Researcher: How can a small helical binder cover a patch that mixes greasy aromatic rings with charged side chains that prefer water? That is the problem at this site on limonene-1,2-epoxide hydrolase from Gammaproteobacteria.

The target is: MLLAGEENPGLDSDGLDFSSTDHRHKNRRSTMTAAKSAIAASDFSARNERITRDFFKAWEHKDVDAIVAAFAPEGVYHNIPFAPVKGQAQIRKAVEKFVAAGDDMTFDLLRVVVAGDTVVTERVDGWTHKGERRSLPVMGILEFDAAGKLTGWREYFDVKTFQGAA

The starting minibinder, 72 residues long, is: MSRREERQEIADALLDELIDENDFDPYQRMMAFNILLGLLEEMGEDEEPDEESLRALVRIVADIVNRFRRGQ

In silico complex, binder last:
């Protein structure tokens, strides 16, 4: 078994000896970059999916500590129709008030799509308020750093489809 | 404390007043907070919010959030 790493033809010298880009050089560089990106994405994809599923379970259990701890210290919680909330301290204050108002909170994950440091969820969120069951279809994007903390959580929903019985 | 953090603290305090005066579910509370924060950010650095202005914001946001419930 000889030497696979040092004799790799894909590690050619600089393709930058021209100012103009050569297709042959771009293809070789692109292949190496794609391989490295695929390895990194694979390493984080399973972790990020697990964190995402645990995050929504924390919401179902109203586990404020776990919800807040999922964010990086300056993480951004952004319900897209409105202004974002930045930072764990302010996120904690908001989350405490949000969960206090709802009963039987559910987060039905219809689809989870994982790509590197990003997870996209299609889900239906549900809660009970004064005995009435309410729900909201949501698309959410969760962005993770290398330590597995949320740097961003963006929530996309139609404000007019917000359902509930008064 | 940064300006952003200050605005978030004010929005949080006004949310408490909204919650006391309105029967909001979790998503209405979330909407109210986010709308408050956006309106406070639009006031700019040179505006010092007074009590009357803050009470007006509370009333405006309550109206907005209650309207979203009915699609009007």
């Amino acid at each position: 078994m000889l030497l696979a790493g040092e004799e790799n033809p894909g590690l050619d010298s600089d393709g930058l000896d021209f100012s103009s880009t050569d297709h042959r050089h771009k293809n070789r560089r692109s292949t190496m970059t794609a391989a490295k990106s695929a390895i990194a994405a694979s390493d984080f994809s399973a972790r990020n999916e697990r964190i995402t599923r645990d995050f929504f379970k924390a919401w179902e259990h109203k586990d404020v500590d776990a919800i807040v701890a999922a964010f990086a210290p300056e993480g951004v919680y952004h319900n897209i129709p409105f202004a974002p909330v930045k930072g764990q301290a302010q996120i904690r204050k908001a989350v405490e008030k949000f969960v206090a108002a709802g009963d039987d909170m559910t987060f039905d994950l219809l689809r989870v799509v994982v790509a590197g440091d990003t997870v996209v969820t299609e889900r239906v969120d549900g809660w009970t308020h004064k005995g009435e069951r309410r729900s909201l279809p949501v698309m959410g994007i969760l962005e993770f750093d290398a330590a597995g903390k949320l740097t961003g959580w963006r929530e996309y929903f139609d404000v007019k489809t917000f359902q509930g019985a008064a | 404390m940064s300006r952003r953090e200050e605005r978030q603290e004010i929005a949080d305090a006004l949310l408490d007043e909204l919650i006391d005066e309105n029967d909001f579910d979790p998503y209405q509370r979330m909407m109210a907070f986010n709308i408050l924060l956006g309106l406070l950010e639009e006031m700019g650095e040179d505006e010092e919010p007074d009590e009357e202005s803050l009470r007006a914001l509370v009333r405006i946001v309550a109206d907005i959030v209650n309207r979203f419930r009915r699609g009007q």

Modeller: It has to bury nonpolar surface while leaving polar groups with partners. Every complex here is a computed model, and every binding outcome is a prediction drawn from it, not a measurement.

Researcher: With the starting design as the baseline, what does Leu15Tyr do? Leu15, in the binder's first helix, rests against target Lys97.

Modeller: That candidate comes out behind in the prediction, so leucine stays. The binder can no longer be placed reliably on the target. The larger ring may fit poorly beside the lysine, but there are no dependable contacts to confirm that.

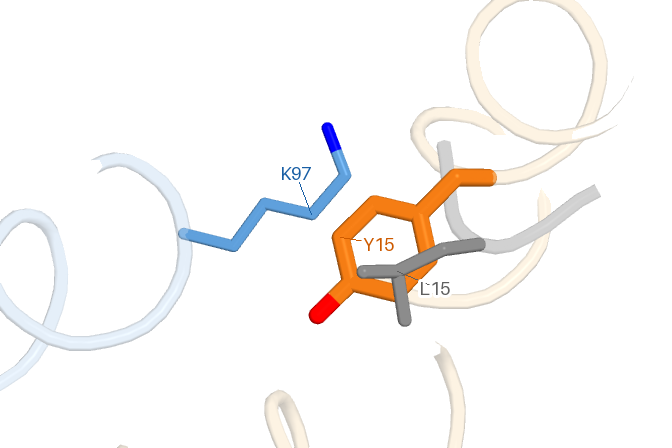
Leu15Tyr beside target Lys97, with the old side chain gray, the new one orange and the target's residue blue. Dashes in these pictures mark polar contacts in a single prediction; the discussion ignores those that don't recur across predictions.

Researcher: In the same helix, Arg4 forms a salt bridge with target Glu74 and lies against target Lys86, hydrogen bonding to its backbone. What about Arg4Glu?

Modeller: The prediction is about level, and the edit is not kept. Glutamate only grazes Lys86. Arginine's bonds came with two positive charges close together, so losing both attraction and repulsion may roughly cancel.

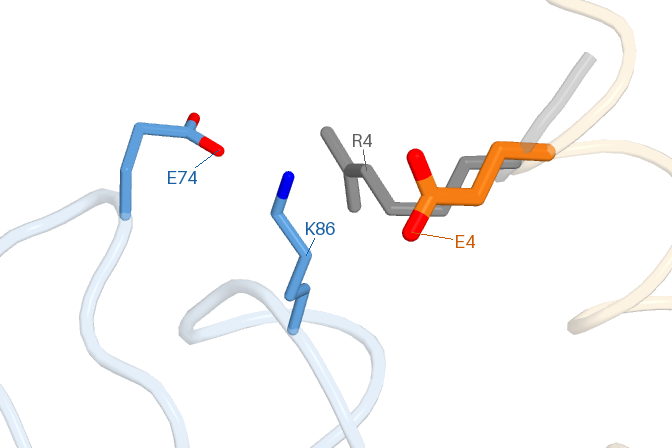
Arg4Glu with target Glu74 and Lys86.

Researcher: Phe68Lys changes a ring in the third helix that sits against target Val159. How does it fare?

Modeller: It comes out far ahead in the prediction and becomes the baseline. The lysine merely brushes target Gln163. Elsewhere, binder Gln8 gains a hydrogen bond to target Gln90, Asp12 a salt bridge to target Lys93, and Pro26 contact with target Met105, while Arg4 loses its bonds and packing. A polar tip may suit position 68, or the benefit may lie in those wider shifts.

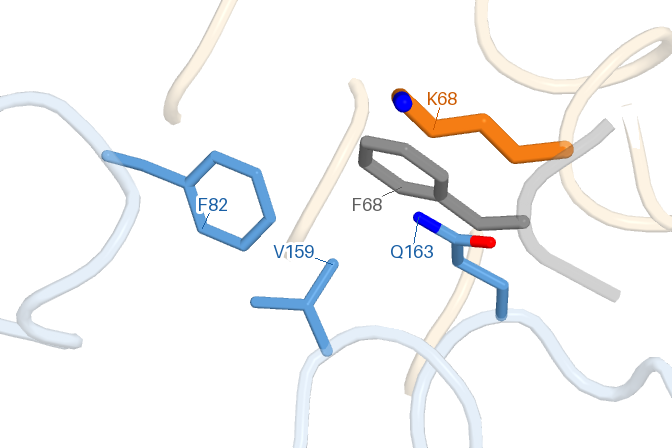
Phe68Lys with target Phe82, Val159 and Gln163.

Researcher: And Tyr27His, in the second helix? The tyrosine nestles among target Phe98, Asp125, Trp127, Leu136 and Phe162, and hydrogen bonds to Asp125.

Modeller: This candidate falls behind in the prediction and is dropped. Histidine keeps the four nonpolar neighbours but loses Asp125, while binder Lys68 picks up target Val159. The shorter side chain probably leaves the aspartate without a good partner in this pose.

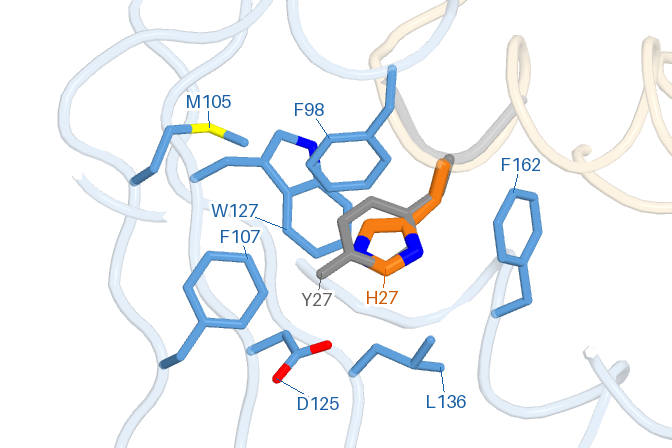
Tyr27His among target Phe98, Asp125, Trp127, Leu136 and Phe162.

Researcher: Glu9, in the first helix, now makes only glancing contact with target Lys93. What happens with Glu9Asn?

Modeller: It comes out far behind, so Glu9 stays. Asparagine hydrogen bonds to target Gln90 and Lys93, while binder Pro26 loses target Met105. Losing a negative charge near the lysine could outweigh the new bonds, though the contacts do not explain so large a setback.

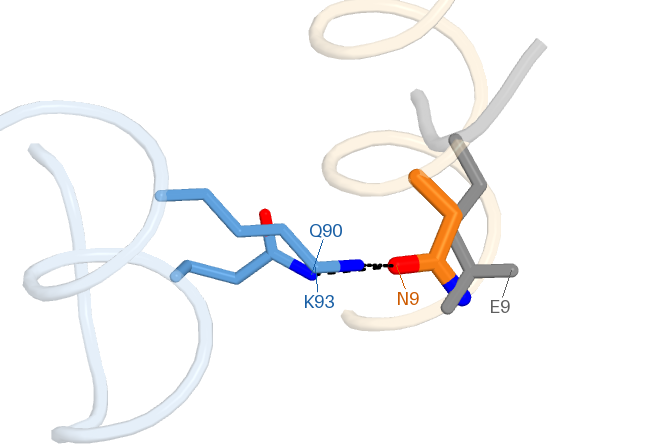
Glu9Asn with target Gln90 and Lys93, the old binder laid onto the new pose.

Researcher: Arg29Ala trims a second-helix side chain that lies along target Lys97 and Ala101. Does that matter?

Modeller: The two designs are roughly even in the prediction, and the baseline keeps arginine. Alanine still meets Lys97 but not Ala101, and binder Pro26 loses target Met105. Neither arginine's length nor its charge seems essential.

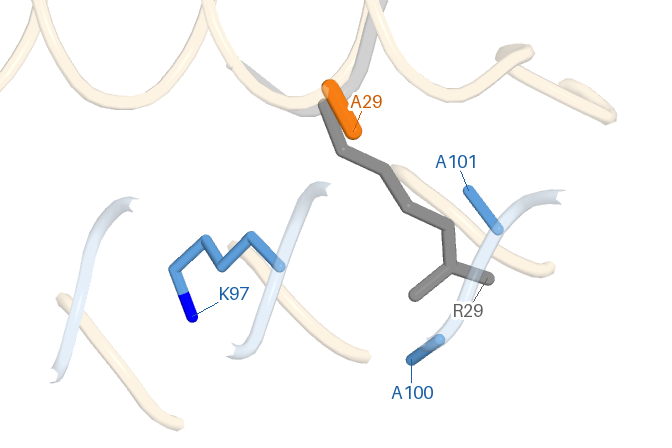
Arg29Ala with target Lys97, Ala100 and Ala101.

Researcher: What about Asp23Ala together with Phe33Leu? Asp23, in the loop before the second helix, forms a salt bridge with target Lys130 and a backbone hydrogen bond to target His129. Phe33, in that helix, contacts target Val85, Lys93, Ala94 and Lys97.

Modeller: The pair lands far behind in the prediction, and neither is kept. No trustworthy arrangement of the complex emerges. Removing a charge pair and shrinking a nonpolar contact could each hurt, and this candidate cannot separate them.

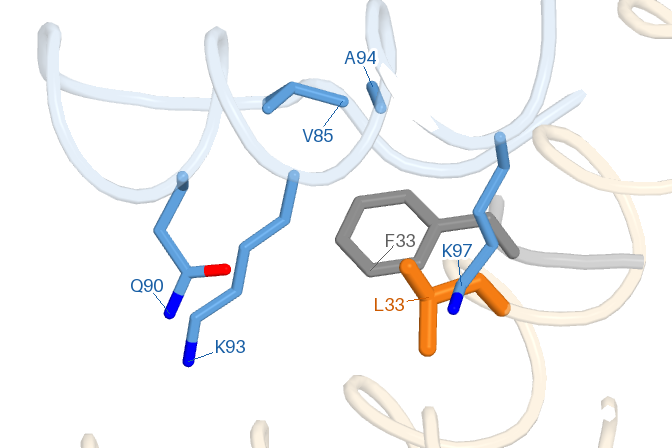
Phe33Leu, laid onto the earlier design's pose, with target Val85, Gln90, Lys93, Ala94 and Lys97.

Researcher: Met31, in the second helix, leans on target Phe82 and Phe162. Where does Met31Ala land?

Modeller: Ahead in the prediction, so it joins Lys68 in the baseline. Alanine still touches both rings. Binder Asp12 switches its salt bridge from target Lys93 to Lys97, and binder Ile19 replaces Leu15 against Lys97. A methyl group may fill this space adequately, without the cost of fixing a long, flexible chain in place.

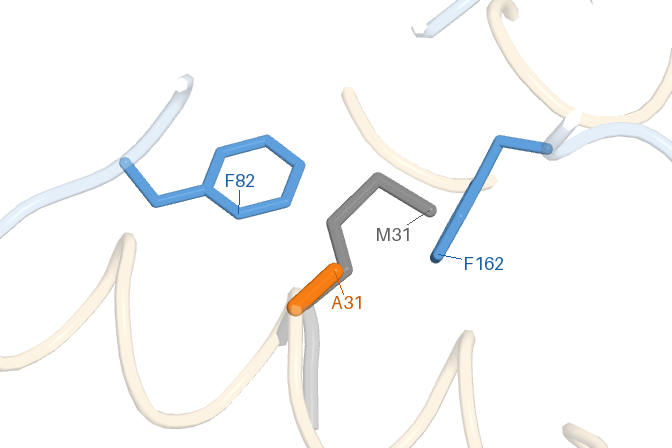
Met31Ala with target Phe82 and Phe162.

Researcher: Asp16, in the first helix, also forms a salt bridge with target Lys97. What does Asp16Pro do?

Modeller: It comes out far behind and is set aside, with the binder's placement uncertain. Proline removes the charge and lacks the backbone hydrogen that a helix uses for bonding, so it probably disturbs both the contact and the helix.

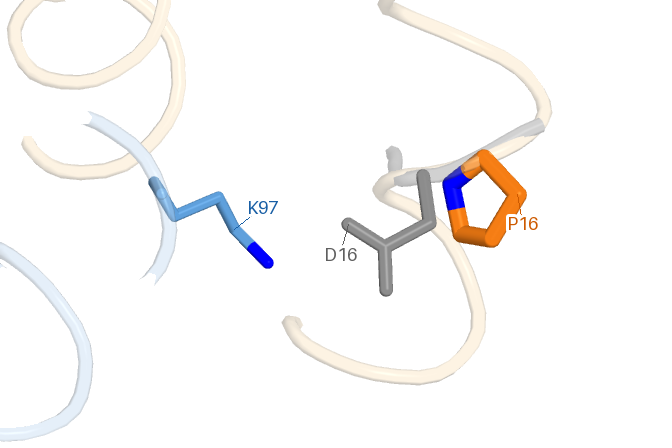
Asp16Pro, laid onto the earlier design's pose, with target Lys97.

Researcher: How about Asn34Met? This second-helix asparagine hydrogen bonds to target Asn79 and touches target Phe82.

Modeller: The prediction puts it behind, and Asn34 remains. Methionine reaches target Tyr77, Asn79, Phe82 and Val85 but makes no hydrogen bond. Despite the wider contact, a long nonpolar chain may crowd a partly polar spot.

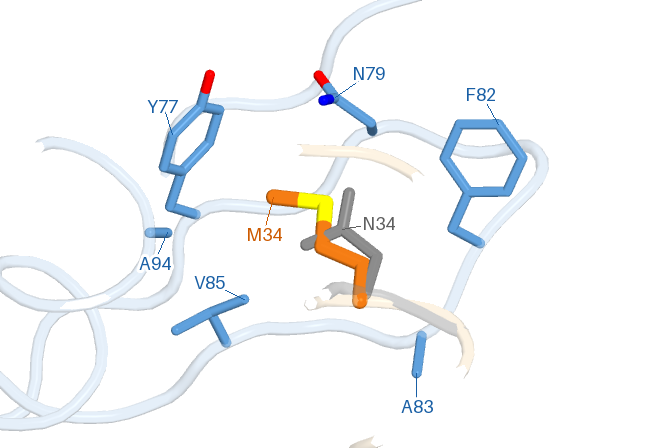
Asn34Met with target Tyr77, Asn79, Phe82 and Val85.

Researcher: Phe24, in the binder's loop, only skims target Ala101 and His129. What follows from Phe24Leu?

Modeller: The candidate comes out far behind and is discarded. Leucine skims the same residues, but other contacts shift. The first helix gains some, while binder Asp23 loses its backbone bond to target His129, Arg29 loses target Lys97, and Phe33 loses target Lys93. The phenyl ring may shape the loop and so position its neighbours.

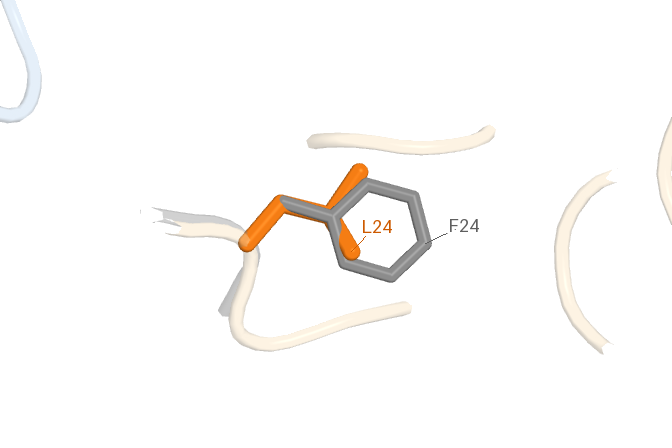
Phe24Leu, with no target residue close enough to be drawn.

Researcher: Suppose Tyr27His comes with Lys68Tyr. Tyr27 still has its nonpolar neighbours and its bond to target Asp125, and Lys68 now rests on target Phe82.

Modeller: Together they come out ahead in the prediction, and both enter the baseline. This time His27 hydrogen bonds to Asp125 while keeping target Phe98, Trp127, Leu136 and Phe162. Tyr68 spreads across target Phe82, Val159 and Phe162, perhaps usefully combining a ring with a polar tip. Histidine alone fell behind on an earlier baseline, but Tyr68 never appears alone, so the credit belongs to the pair.

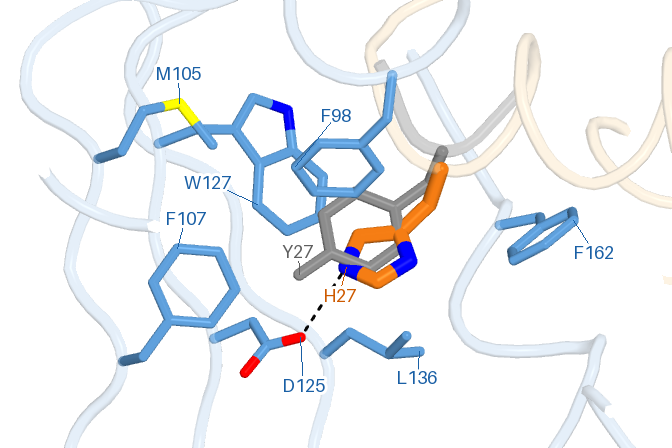
Tyr27His with target Phe98, Asp125, Trp127, Leu136 and Phe162.

Researcher: Next door in the third helix, Arg69 lightly brushes target Phe162, Gln163 and Gly164. What about Arg69Val?

Modeller: That one comes out behind, so arginine stays. Valine settles against target Val159, binder Asp25 gains packing with target Arg134, and binder His27 meets target Phe157. However, His27 loses target Phe98 and its bond to Asp125, and binder Ala31 loses target Phe162. The new contacts seem to come at the expense of the central ones.

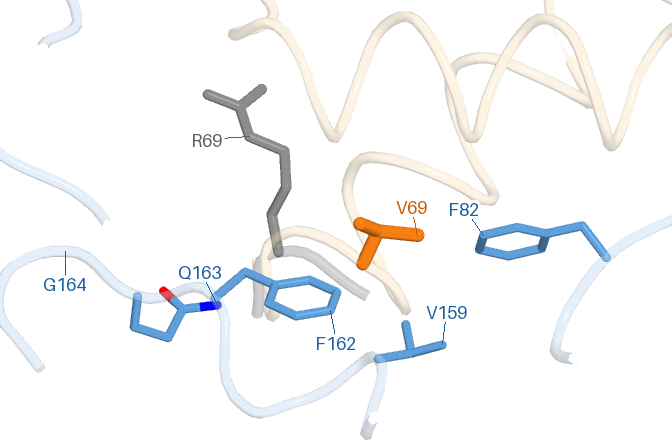
Arg69Val with target Phe82, Val159, Phe162, Gln163 and Gly164.

Researcher: Phe33Tyr adds a hydroxyl to the ring lying against target Val85, Lys93, Ala94 and Lys97. What is the result?

Modeller: It finishes far behind in the prediction, and Phe33 is retained. Tyrosine has the same neighbours, so the contacts offer no explanation. One possibility is that the hydroxyl is shielded from water without finding a partner.

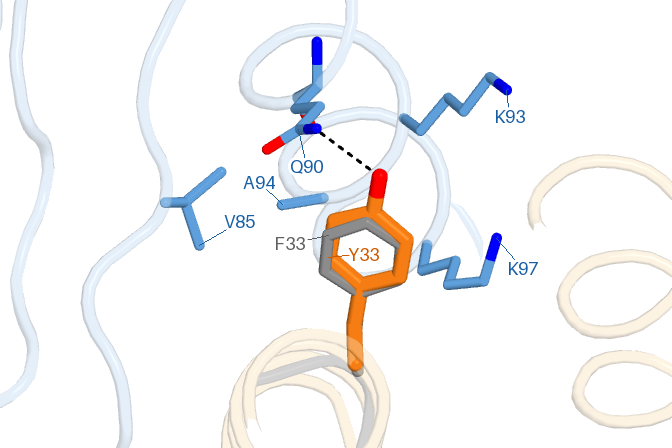
Phe33Tyr with target Val85, Gln90, Lys93, Ala94 and Lys97.

Researcher: And Phe24His, at the loop position that just grazes target Ala101 and His129?

Modeller: It comes out far behind, leaving the baseline unchanged. The model cannot settle where this binder sits. Since leucine is nonpolar and histidine aromatic, and neither substitutes, the loop may need a ring that is both large and nonpolar.

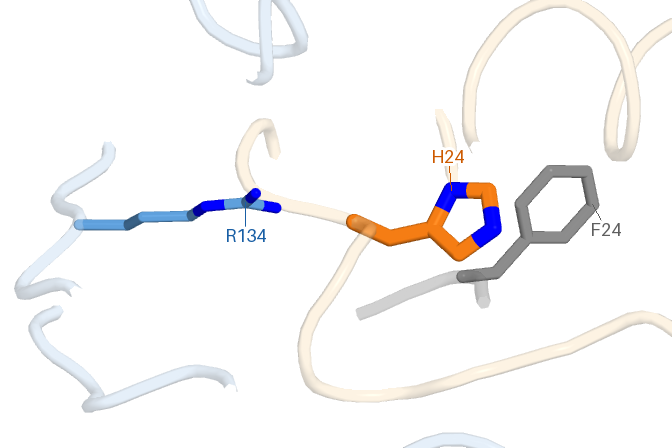
Phe24His, laid onto the earlier design's pose, with target Arg134.

Researcher: Binder Arg4 has no persistent contact with the target by now. Does Arg4Asn change anything?

Modeller: The prediction is essentially a tie, and the edit is not carried forward. Asparagine finds no lasting partner either. Binder Asp23 gains packing with target His129 and Gln28 a hydrogen bond to the backbone of target Gln163, while Pro26 loses target Met105. Position 4 appears tolerant.

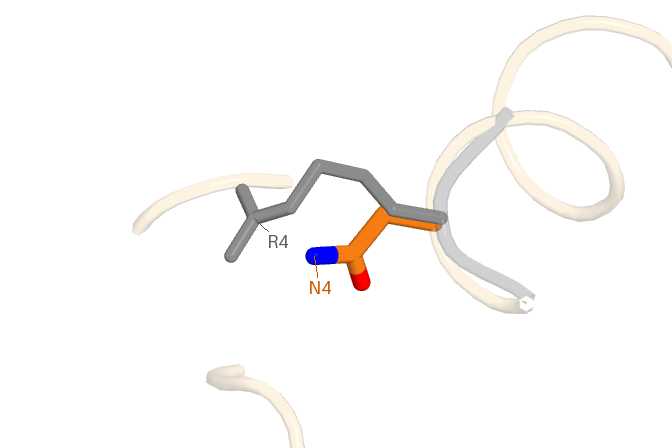
Arg4Asn, with no target residue near enough to be drawn.

Researcher: What of Asn34Ser, where asparagine bonds to target Asn79 and touches target Phe82?

Modeller: It comes out about level, so Asn34 stays. Serine keeps Phe82 without the hydrogen bond, and binder Met30 gains contact with target Trp59. The bond therefore looks dispensable, which suggests methionine's trouble was its bulk or nonpolar character.

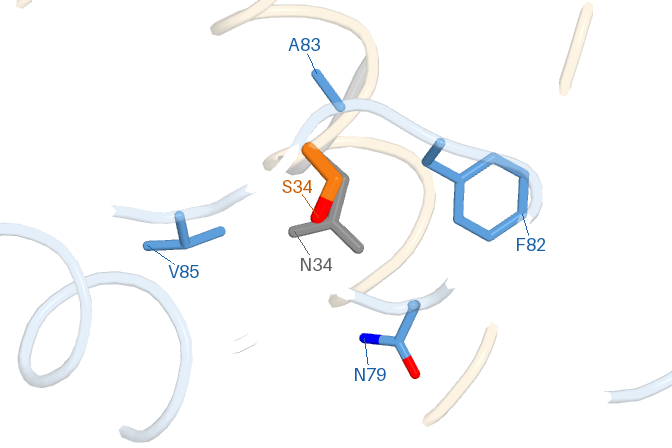
Asn34Ser with target Asn79, Phe82, Ala83 and Val85.

Researcher: In the binder's loop, Asp23 now hydrogen bonds to target His129 through both backbone and side chain, and pairs with target Lys130. How does Asp23Pro fare?

Modeller: Far behind in the prediction, and it is not kept. Proline hardly reaches either residue. Binder His27 also loses its bond to target Asp125, and Asn34 its bond to target Asn79. The aspartate probably anchors the loop and helps align the helix that follows.

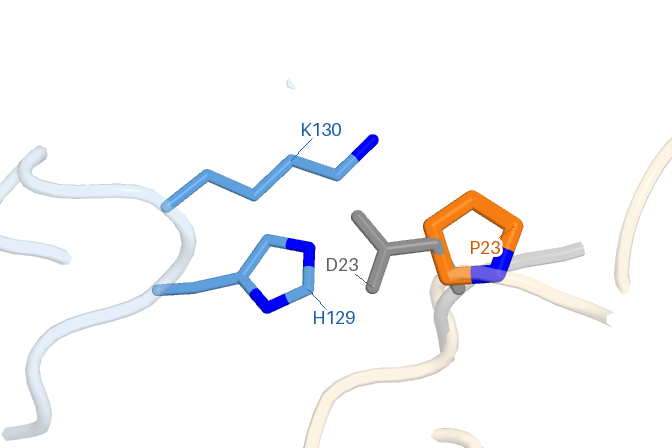
Asp23Pro with target His129 and Lys130.

Researcher: Arg29Glu reverses the charge of the residue lying along target Lys97 and Ala101. What happens?

Modeller: The candidate comes out far behind, so Arg29 remains. No reliable complex is predicted. Because alanine was tolerated, the added negative charge is the likelier problem. It might repel nearby binder acids such as Asp25, or be costly to bury.

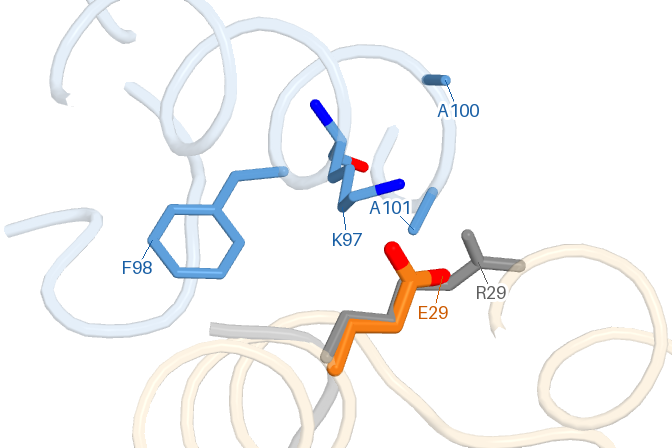
Arg29Glu, laid onto the earlier design's pose, with target Lys97, Phe98, Ala100 and Ala101.

Researcher: Which design is best overall?

Modeller: The one carrying Tyr27His, Met31Ala and Phe68Tyr, the last reached by way of lysine. It comes out far ahead of the start in the prediction, and its interface is modelled with confidence.

Its sequence is: MSRREERQEIADALLDELIDENDFDPHQRMAAFNILLGLLEEMGEDEEPDEESLRALVRIVADIVNRYRRGQ

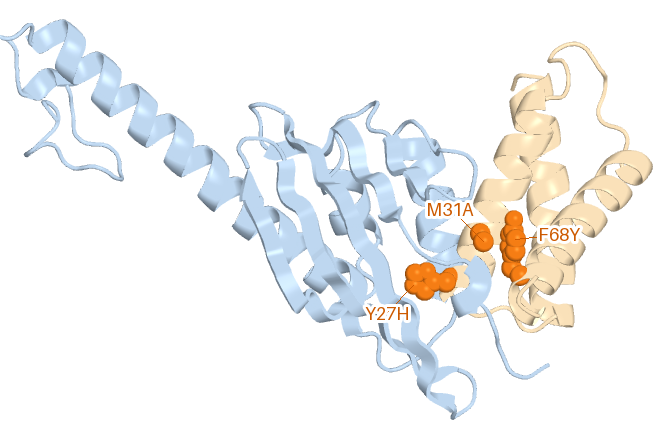
The whole final complex, with the target pale blue, the binder pale orange and side chains that differ from the start as orange spheres.

Researcher: So what does this target want from a binder?

Modeller: The predictions favor a second helix that lays Pro26, His27, Met30, Ala31 and Phe33 across the target's largely nonpolar patch. They prefer a ring at 27 that also bonds to target Asp125, alanine over methionine at 31, phenylalanine over tyrosine at 33, and a small polar residue at 34. From the third helix, Tyr68 covers target Phe82, Val159 and Phe162, and is favored in combination with His27.

Around that centre, the favored design sets binder acids against target bases: Asp12 and Asp16 with Lys97, Asp23 with Lys130, and Asp25 with Arg134. The predictions also favor keeping binder Glu9, Phe24 and Arg69, although they scarcely contact the target. They argue against proline at 16 or 23, tyrosine at 15, glutamate at 29 and methionine at 34, and against assuming that extra contacts make a better design.